Q: Which surface of the target does this nanobody cover?

A: A patch of strands and loops on a DUF4292 domain-containing protein from a Myxococcales bacterium. All structures and binding effects here come from prediction, not experiment.

Q: Then these are the sequences, each numbered sequentially rather than by an antibody scheme.

Target: MRRLFAIGLVALSACLESPQSEVAYSAFATSDLASSFEANGIRVRLSRAEFAFGPAYFCAASSGSSALCKSALGEIVQVSRIDLLAPGPQALGTVKGFTGQVRSVSYDLGLHWFDTSFAVEPSSTAPEAHSMVFEGTLARVGEPEEGFRLVVDVVPQYHGQRAVPTAPAEAEIADERTKLTVALTPEAWLRQIDFDAVLRTAKRPIVLDTKSPAHDAVLVGLKVARPPEFRFSRL

Starting nanobody, our first reference: QVQLVESGGGLVQPGGRLRLSCAASGFTSYISGYQWYRQSPGTERELVAAILTADDLTDYGDSVKGRFTISRDNAKTTVYLEMNSLKPEDTATYYCSAKFLMINYWGRGTQVTVSS

This is the structural model for those sequences.
Amino acid sequence: MRRLFAIGLVALSACLESPQSEVAYSAFATSDLASSFEANGIRVRLSRAEFAFGPAYFCAASSGSSALCKSALGEIVQVSRIDLLAPGPQALGTVKGFTGQVRSVSYDLGLHWFDTSFAVEPSSTAPEAHSMVFEGTLARVGEPEEGFRLVVDVVPQYHGQRAVPTAPAEAEIADERTKLTVALTPEAWLRQIDFDAVLRTAKRPIVLDTKSPAHDAVLVGLKVARPPEFRFSRL
Amino acid sequence: QVQLVESGGGLVQPGGRLRLSCAASGFTSYISGYQWYRQSPGTERELVAAILTADDLTDYGDSVKGRFTISRDNAKTTVYLEMNSLKPEDTATYYCSAKFLMINYWGRGTQVTVSS
Repeated sequence: MRRLFAIGLVALSACLESPQSEVAYSAFATSDLASSFEANGIRVRLSRAEFAFGPAYFCAASSGSSALCKSALGEIVQVSRIDLLAPGPQALGTVKGFTGQVRSVSYDLGLHWFDTSFAVEPSSTAPEAHSMVFEGTLARVGEPEEGFRLVVDVVPQYHGQRAVPTAPAEAEIADERTKLTVALTPEAWLRQIDFDAVLRTAKRPIVLDTKSPAHDAVLVGLKVARPPEFRFSRL
Repeated sequence: QVQLVESGGGLVQPGGRLRLSCAASGFTSYISGYQWYRQSPGTERELVAAILTADDLTDYGDSVKGRFTISRDNAKTTVYLEMNSLKPEDTATYYCSAKFLMINYWGRGTQVTVSS
């Protein structure tokens, strides 16, 4: 009775990986955000919407696994400040690494706590040392506009871990004809805010800091309801 | 493959100074950070100083803050550790490290001995 062709197959598979080649390919962000929208009878007008992205690490480990990525197939080391109100794609820099199968991404939003850092630190490109800054006005129908400012921090929970330790990103990276698009839907994040409650309860001037319910609402939007999507395409 | 070669270690009296150098070759334009670690016999390797290549942000361990400075020479891909006000407690093997794709690459180390 034959027993162990299964053992031989496993060993053979472990030894027959495809050759890796160095690659470098461009990354961009897109933003789906109108400068004016209504939420719960409140008109929101935005004059500033800034977002920090990076660094990011693209990994062969599946997202949602308890085993975090120990080595990356590609990285963006640059932290980029993105104007969420600007039309069209905005550069995130270059993904540098090797060919292979990407299955997940881990990334920061401008606040990092590397294993080589003794504390959480903002990147120099993070808007005012935050992950996001929004400014604009709020108005009930038929009432004067009131200014508001909102800051949002996406903070690494653990030393040496990214602020978003794992998220889906699926692609076979074969060559430099690859393009990465990070699709952002910040209007969906802002719509998590109860703007009626903000107008009823906030002191003037309206400044929504990292302790506010509005901050936590945006985090729910970004981390759970409508996370950034990592889309790979070929040129 | 990244290769790292440390130099500049030696014997020095307490209160003295040394400058360690780390010459990097290989995928040096891809390196995201450089670090200095140290290790005494029977202890775990300890982070001393770090520098990120994207924005030259530096950080230091509490025991060396204010005495040691990490820097780099972009033209030569060399990383330095300036060590001032040296103490007997600074006696260790000092290792240069470079990070690429979440992996640390290590030099062989250079010995620093602070003794009267």

Imagine the binder with Tyr30→Gln in CDR1. How would its affinity compare?

A: Predicted affinity is higher, so this variant becomes the reference. Both side chains rest against the target's Lys96, so the contacts don't explain the gain.

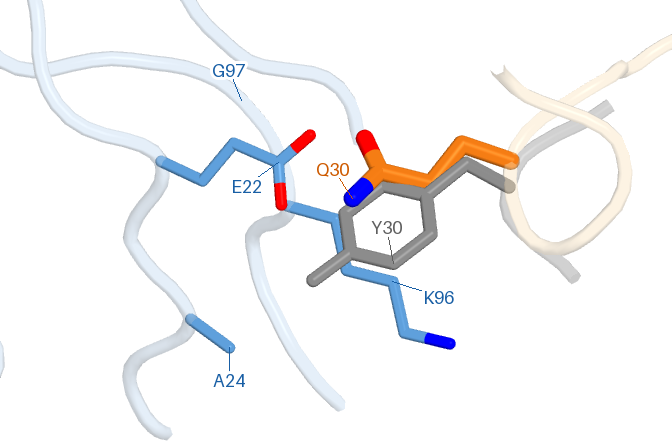
Tyr30→Gln near target Glu22 and Lys96, with the old side chain gray, the new orange and target residues blue. Dashes in these pictures mark polar contacts in a single prediction; the text goes by what most predictions agree on, which may be fewer bonds.

Q: What would you expect from Ile31→Phe in CDR1 with Leu57→Ala in CDR2?

A: Expect stronger binding; both are kept. Position 31 has no steady contact either way, and alanine gives up leucine's graze of target His112 and Glu121. Elsewhere, binder Gln30 leaves Lys96, Phe100 settles against Glu75 and Lys96, and Thr28's backbone hydrogen-bonds to Glu22. The benefit may be indirect.

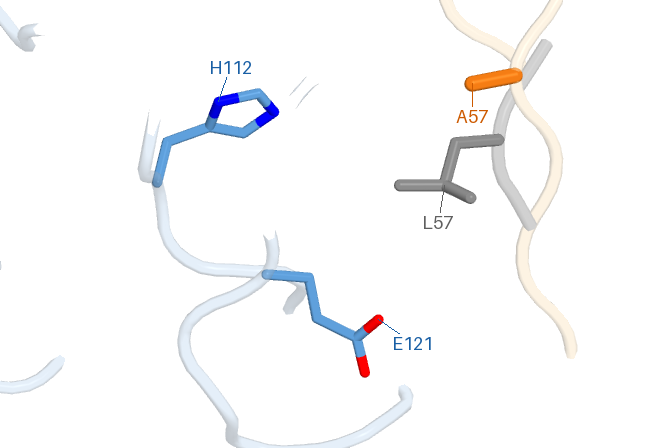
Leu57→Ala beside target His112 and Glu121.

Q: Is binding better after Ala54→Gly and Asp55→Thr in CDR2, plus Leu101→Asn in CDR3?

A: No, it is predicted to be far worse, with no reliable docking. In the reference, Ala54 touches target Val77 and Asp55 brushes Ser123 and Ser124. Leu101 nestles among Ala72 to Glu75, Gly97 and Phe98, its backbone hydrogen-bonding to Ala72 and Glu75. Burying polar asparagine there is plausibly the main cost.

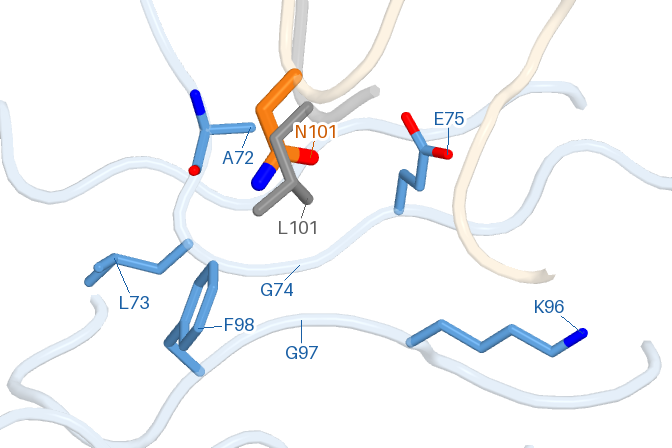
Leu101→Asn, overlaid on the reference pose, near target Ala72, Glu75 and Phe98.

Q: Would Ser29→Tyr, Ala50→Met, Ala57→His and Phe100→Arg loosen the hold?

A: No, the modelled hold tightens, giving a new reference. Positions 29, 50 and 57 had no steady contact. Now Tyr29 lies against target Glu22, Val23 and Lys96, hydrogen-bonding to Val23's backbone; Met50 grazes Thr116 to Phe118; and His57 meets Glu121. Arg100 trades phenylalanine's packing for a salt bridge with Glu22. Binder Asp55 also gains a hydrogen bond to Ser124, while Phe27 loses its contacts. Longer reach and charge pairing probably both help.

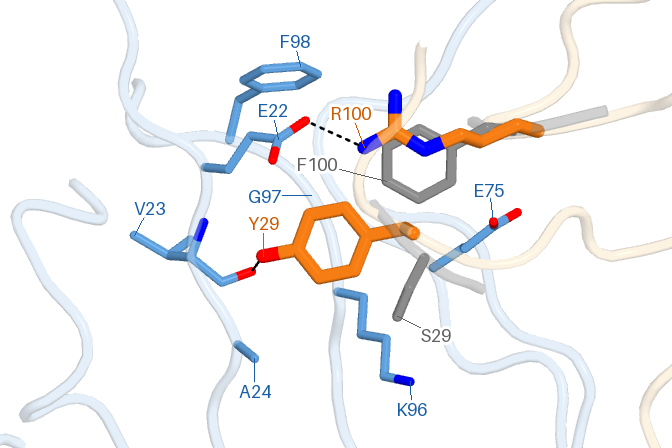
Ser29→Tyr and Phe100→Arg near target Glu22, Val23 and Lys96.

Q: How would affinity compare with Thr53→Val in CDR2, and Lys99→Arg and Asn104→Leu in CDR3?

A: It is computed to be higher, and this becomes the reference. Arg99 keeps lysine's salt bridge to target Asp115 and adds packing on Phe114, as suits its flat guanidinium group. Leu104 sits against Thr116, which asparagine only skimmed. Position 53 makes no steady contact before or after.

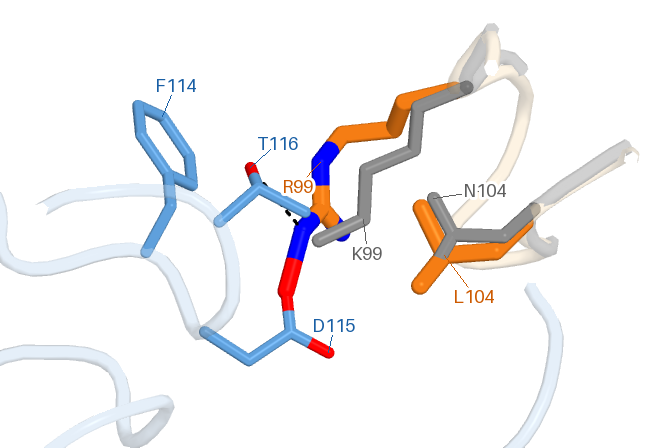
Lys99→Arg and Asn104→Leu beside target Phe114, Asp115 and Thr116.

Q: What should we expect from Leu52→Phe, Arg99→Ala, Arg100→Asn and Ile103→Met?

A: Expect much weaker binding, with no dependable pose. The side chains that paired with target Asp115 and Glu22 are gone, a likely cause. But Leu52 on Phe114 and Ile103 on Ser71 change shape too, so the blame can't be divided.

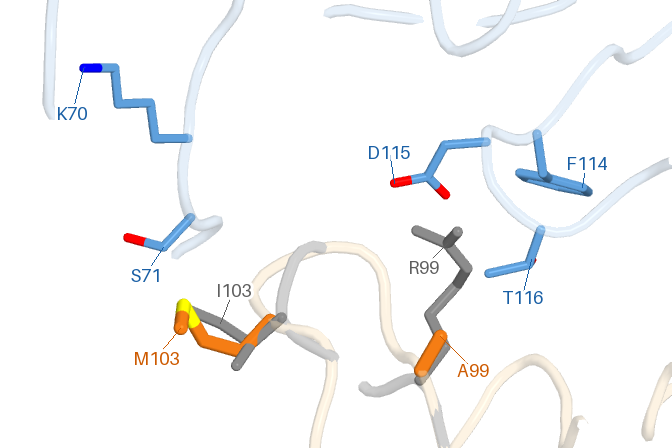
Arg99→Ala and Ile103→Met, overlaid on the reference pose, near target Ser71, Phe114 and Asp115.

Q: Does Asp59→Tyr in CDR2 with Arg100→Asn improve binding?

A: No, the prediction is far worse and the placement uncertain. Asp59 lies on target Phe118, close to the like-charged Glu121. Any relief from removing that repulsion seems outweighed by tyrosine's bulk or by losing Arg100's bridge to Glu22.

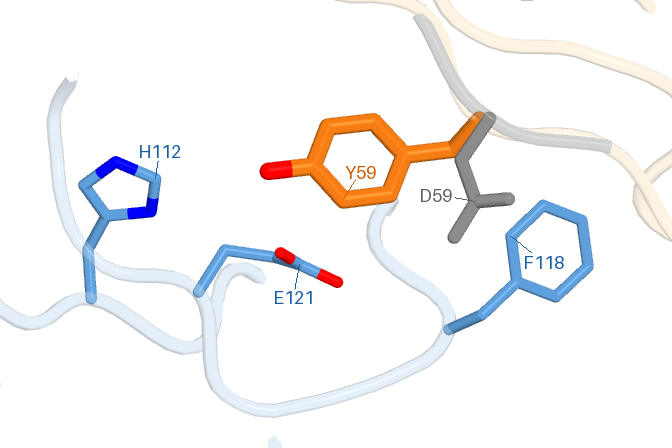
Asp59→Tyr, overlaid on the reference pose, near target Phe118 and Glu121.

Q: Would Thr28→Lys, Ser32→Phe, Arg99→His and Arg100→Leu weaken the grip?

A: Yes, greatly in the model, which finds no convincing fit. Thr28 only brushed target Glu22, but little Ser32 sits against Val77, where phenylalanine may be crowded. Mostly neutral histidine and nonpolar leucine are also poor partners for Asp115 and Glu22.

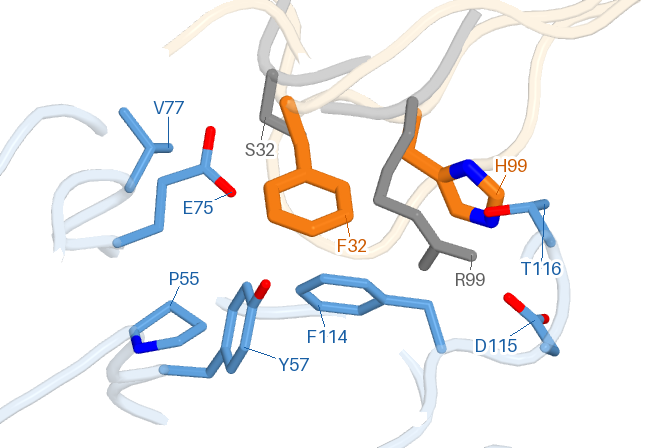
Ser32→Phe and Arg99→His, overlaid on the reference pose, near target Val77 and Asp115.

Q: Picture Tyr29→Ser, Arg99→Lys and Met102→Gly. Where does affinity go?

A: Predicted affinity falls sharply, and no pose is trustworthy. Tyr29 only grazes Glu22 in this reference, and earlier designs dock with Ser29 and Lys99. Suspicion therefore falls on glycine, which empties the space Met102 fills among target Tyr57, Cys69, Ser71 and Ala72.

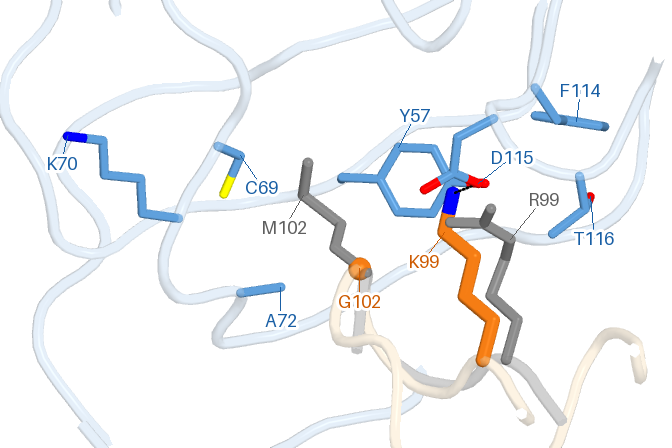
Met102→Gly and Arg99→Lys near target Tyr57, Cys69 and Asp115.

Q: What would you expect from Leu52→Val with Arg99→Lys?

A: Expect weaker binding. Lysine keeps the salt bridge to target Asp115, but neither it nor the shorter valine packs on Phe114 as their predecessors do. Covering that ring appears to matter, and a new hydrogen bond from binder His57 to Glu121 doesn't compensate.

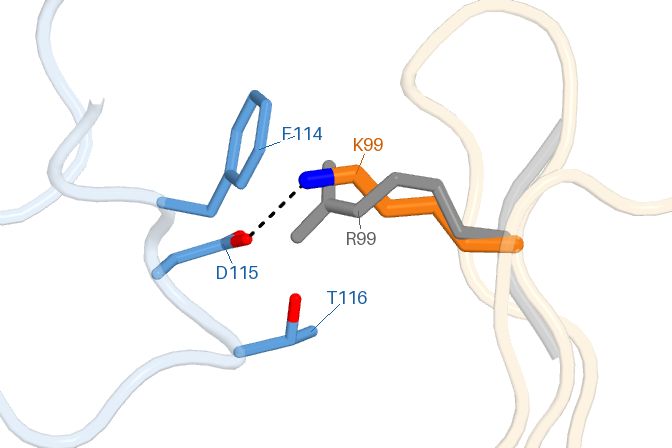
Arg99→Lys beside target Phe114 and Asp115.

Q: Is binding better with Met50→Ala alone?

A: No, it is predicted to be worse. Methionine now reaches target Phe118, whereas alanine touches Thr116 instead. Binder Leu47 also loses Ser117, and Leu104 loses Thr116. This lone replacement shows Met50's value, probably as a long hydrophobic partner for the ring.

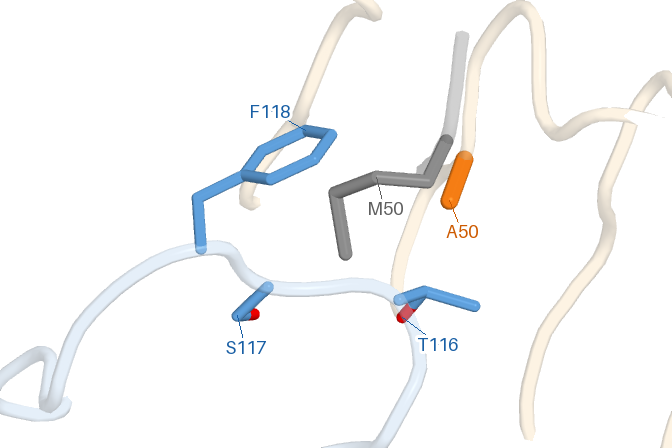
Met50→Ala beside target Thr116, Ser117 and Phe118.

Q: Would Asp55→Tyr with Asp59→Lys loosen the hold?

A: Yes, the computed hold is far looser, although Lys59 forms a salt bridge with target Glu121 and Tyr55 packs on Pro55, Val79 and His112. The hydrogen bond to Ser124 and position 59's contact with Phe118 disappear, and framework Leu47 leaves Thr116 and Ser117. The original seating may matter more than the new contacts.

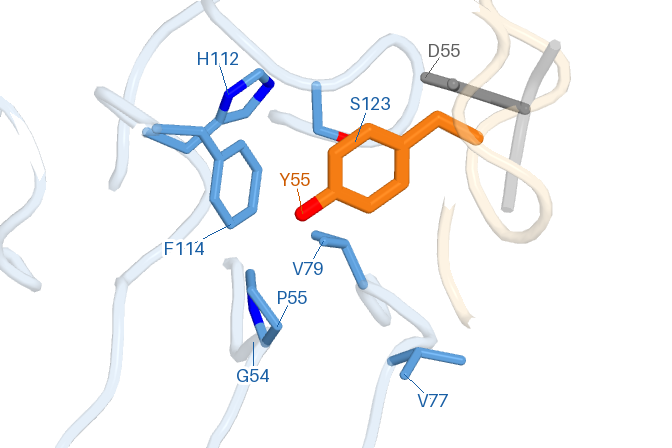
Asp55→Tyr near target Pro55, Val79 and His112.

Q: How would a version with Tyr29→His and Leu104→Tyr compare?

A: Its modelled affinity is much lower. His29 turns a light touch on target Glu22 into a hydrogen bond, and Tyr104 still contacts Thr116. However, binder Arg99 loses its bridge to Asp115, perhaps displaced by the bulkier ring at 104.

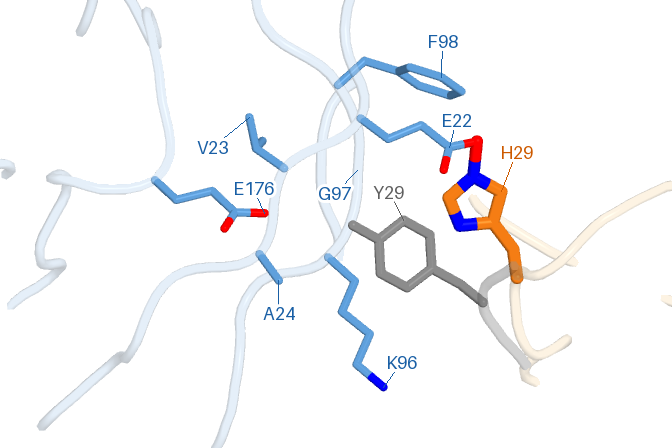
Tyr29→His near target Glu22, Val23 and Lys96.

Q: What would follow from Tyr29→Leu, Met50→Glu and Arg100→Thr?

A: Expect far weaker binding, in a different pose. Leu29 lands on target Val77, Thr100 hydrogen-bonds to Glu75, and Glu50 just reaches Leu4. Losing both the Glu22 bridge and methionine's packing on Phe118 plausibly unseats the binder.

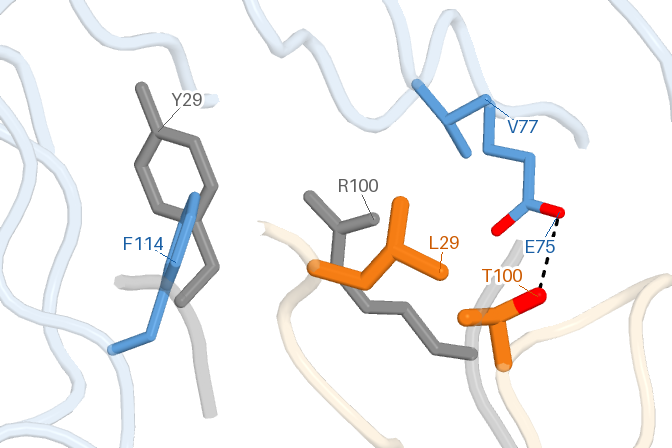
Tyr29→Leu and Arg100→Thr near target Glu75 and Val77, with the reference binder overlaid on the variant's pose.

Q: Is binding better after Ser32→Thr, Asp55→Gln and Arg100→Asn?

A: No, it is predicted to be far worse, without a settled pose. The replacements enlarge the residues meeting target Val77 and Ser124 and remove the charge facing Glu22. Every variant that replaces Arg100 fares badly, though none changes it alone.

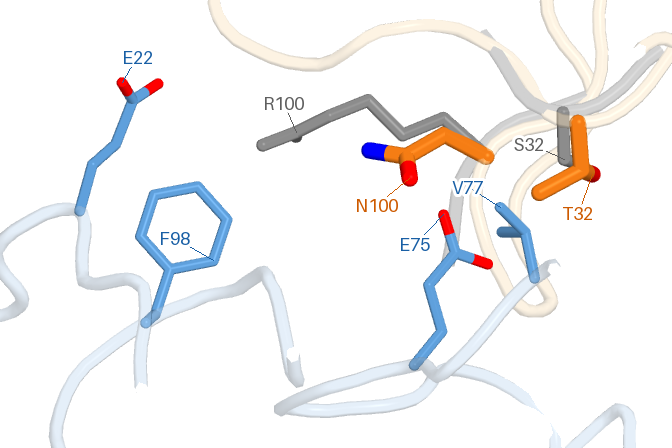
Arg100→Asn and Ser32→Thr, overlaid on the reference pose, near target Glu22 and Val77.

Q: Which design comes out best overall?

A: The reference completed by Thr53→Val, Lys99→Arg and Asn104→Leu. It also carries Tyr29, Gln30, Phe31, Met50, His57 and Arg100. Its predicted binding is far better than the start's, with a confidently modelled interface.

Final sequence: QVQLVESGGGLVQPGGRLRLSCAASGFTYQFSGYQWYRQSPGTERELVAMILVADDHTDYGDSVKGRFTISRDNAKTTVYLEMNSLKPEDTATYYCSARRLMILYWGRGTQVTVSS

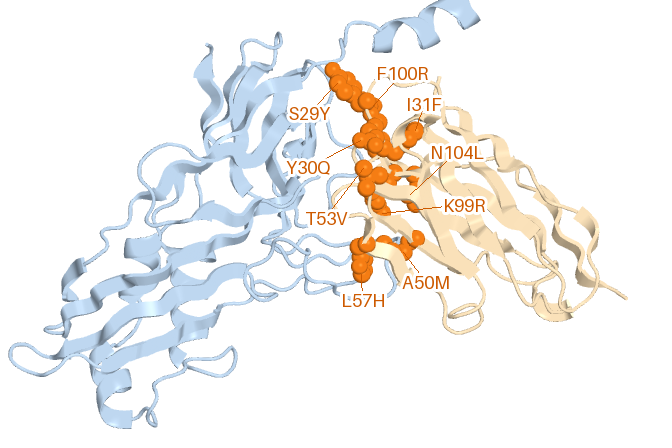
The final complex, target pale blue and binder pale orange, with side chains that differ from the start as orange spheres.

Q: What does this target want from a binder?

A: The predictions favor a CDR3 combining positive charge with hydrophobic anchors: Arg99 for target Asp115 and Phe114, Arg100 for Glu22, Leu101 against Ala72 and Phe98, and Met102 against Tyr57 and Cys69. Alongside, they favor aliphatic side chains long enough to reach the Phe114–Phe118 loop: binder Leu47, Met50, Leu52 and Leu104. Ser32, Asp55 and Asp59 seem best left small.

They disfavor shortening the hydrophobic anchors, neutralizing the arginines, or adding bulk at 32, 55, 59 or 104. Of these preferences, only Met50 is tested alone; the rest are inferred from combined replacements.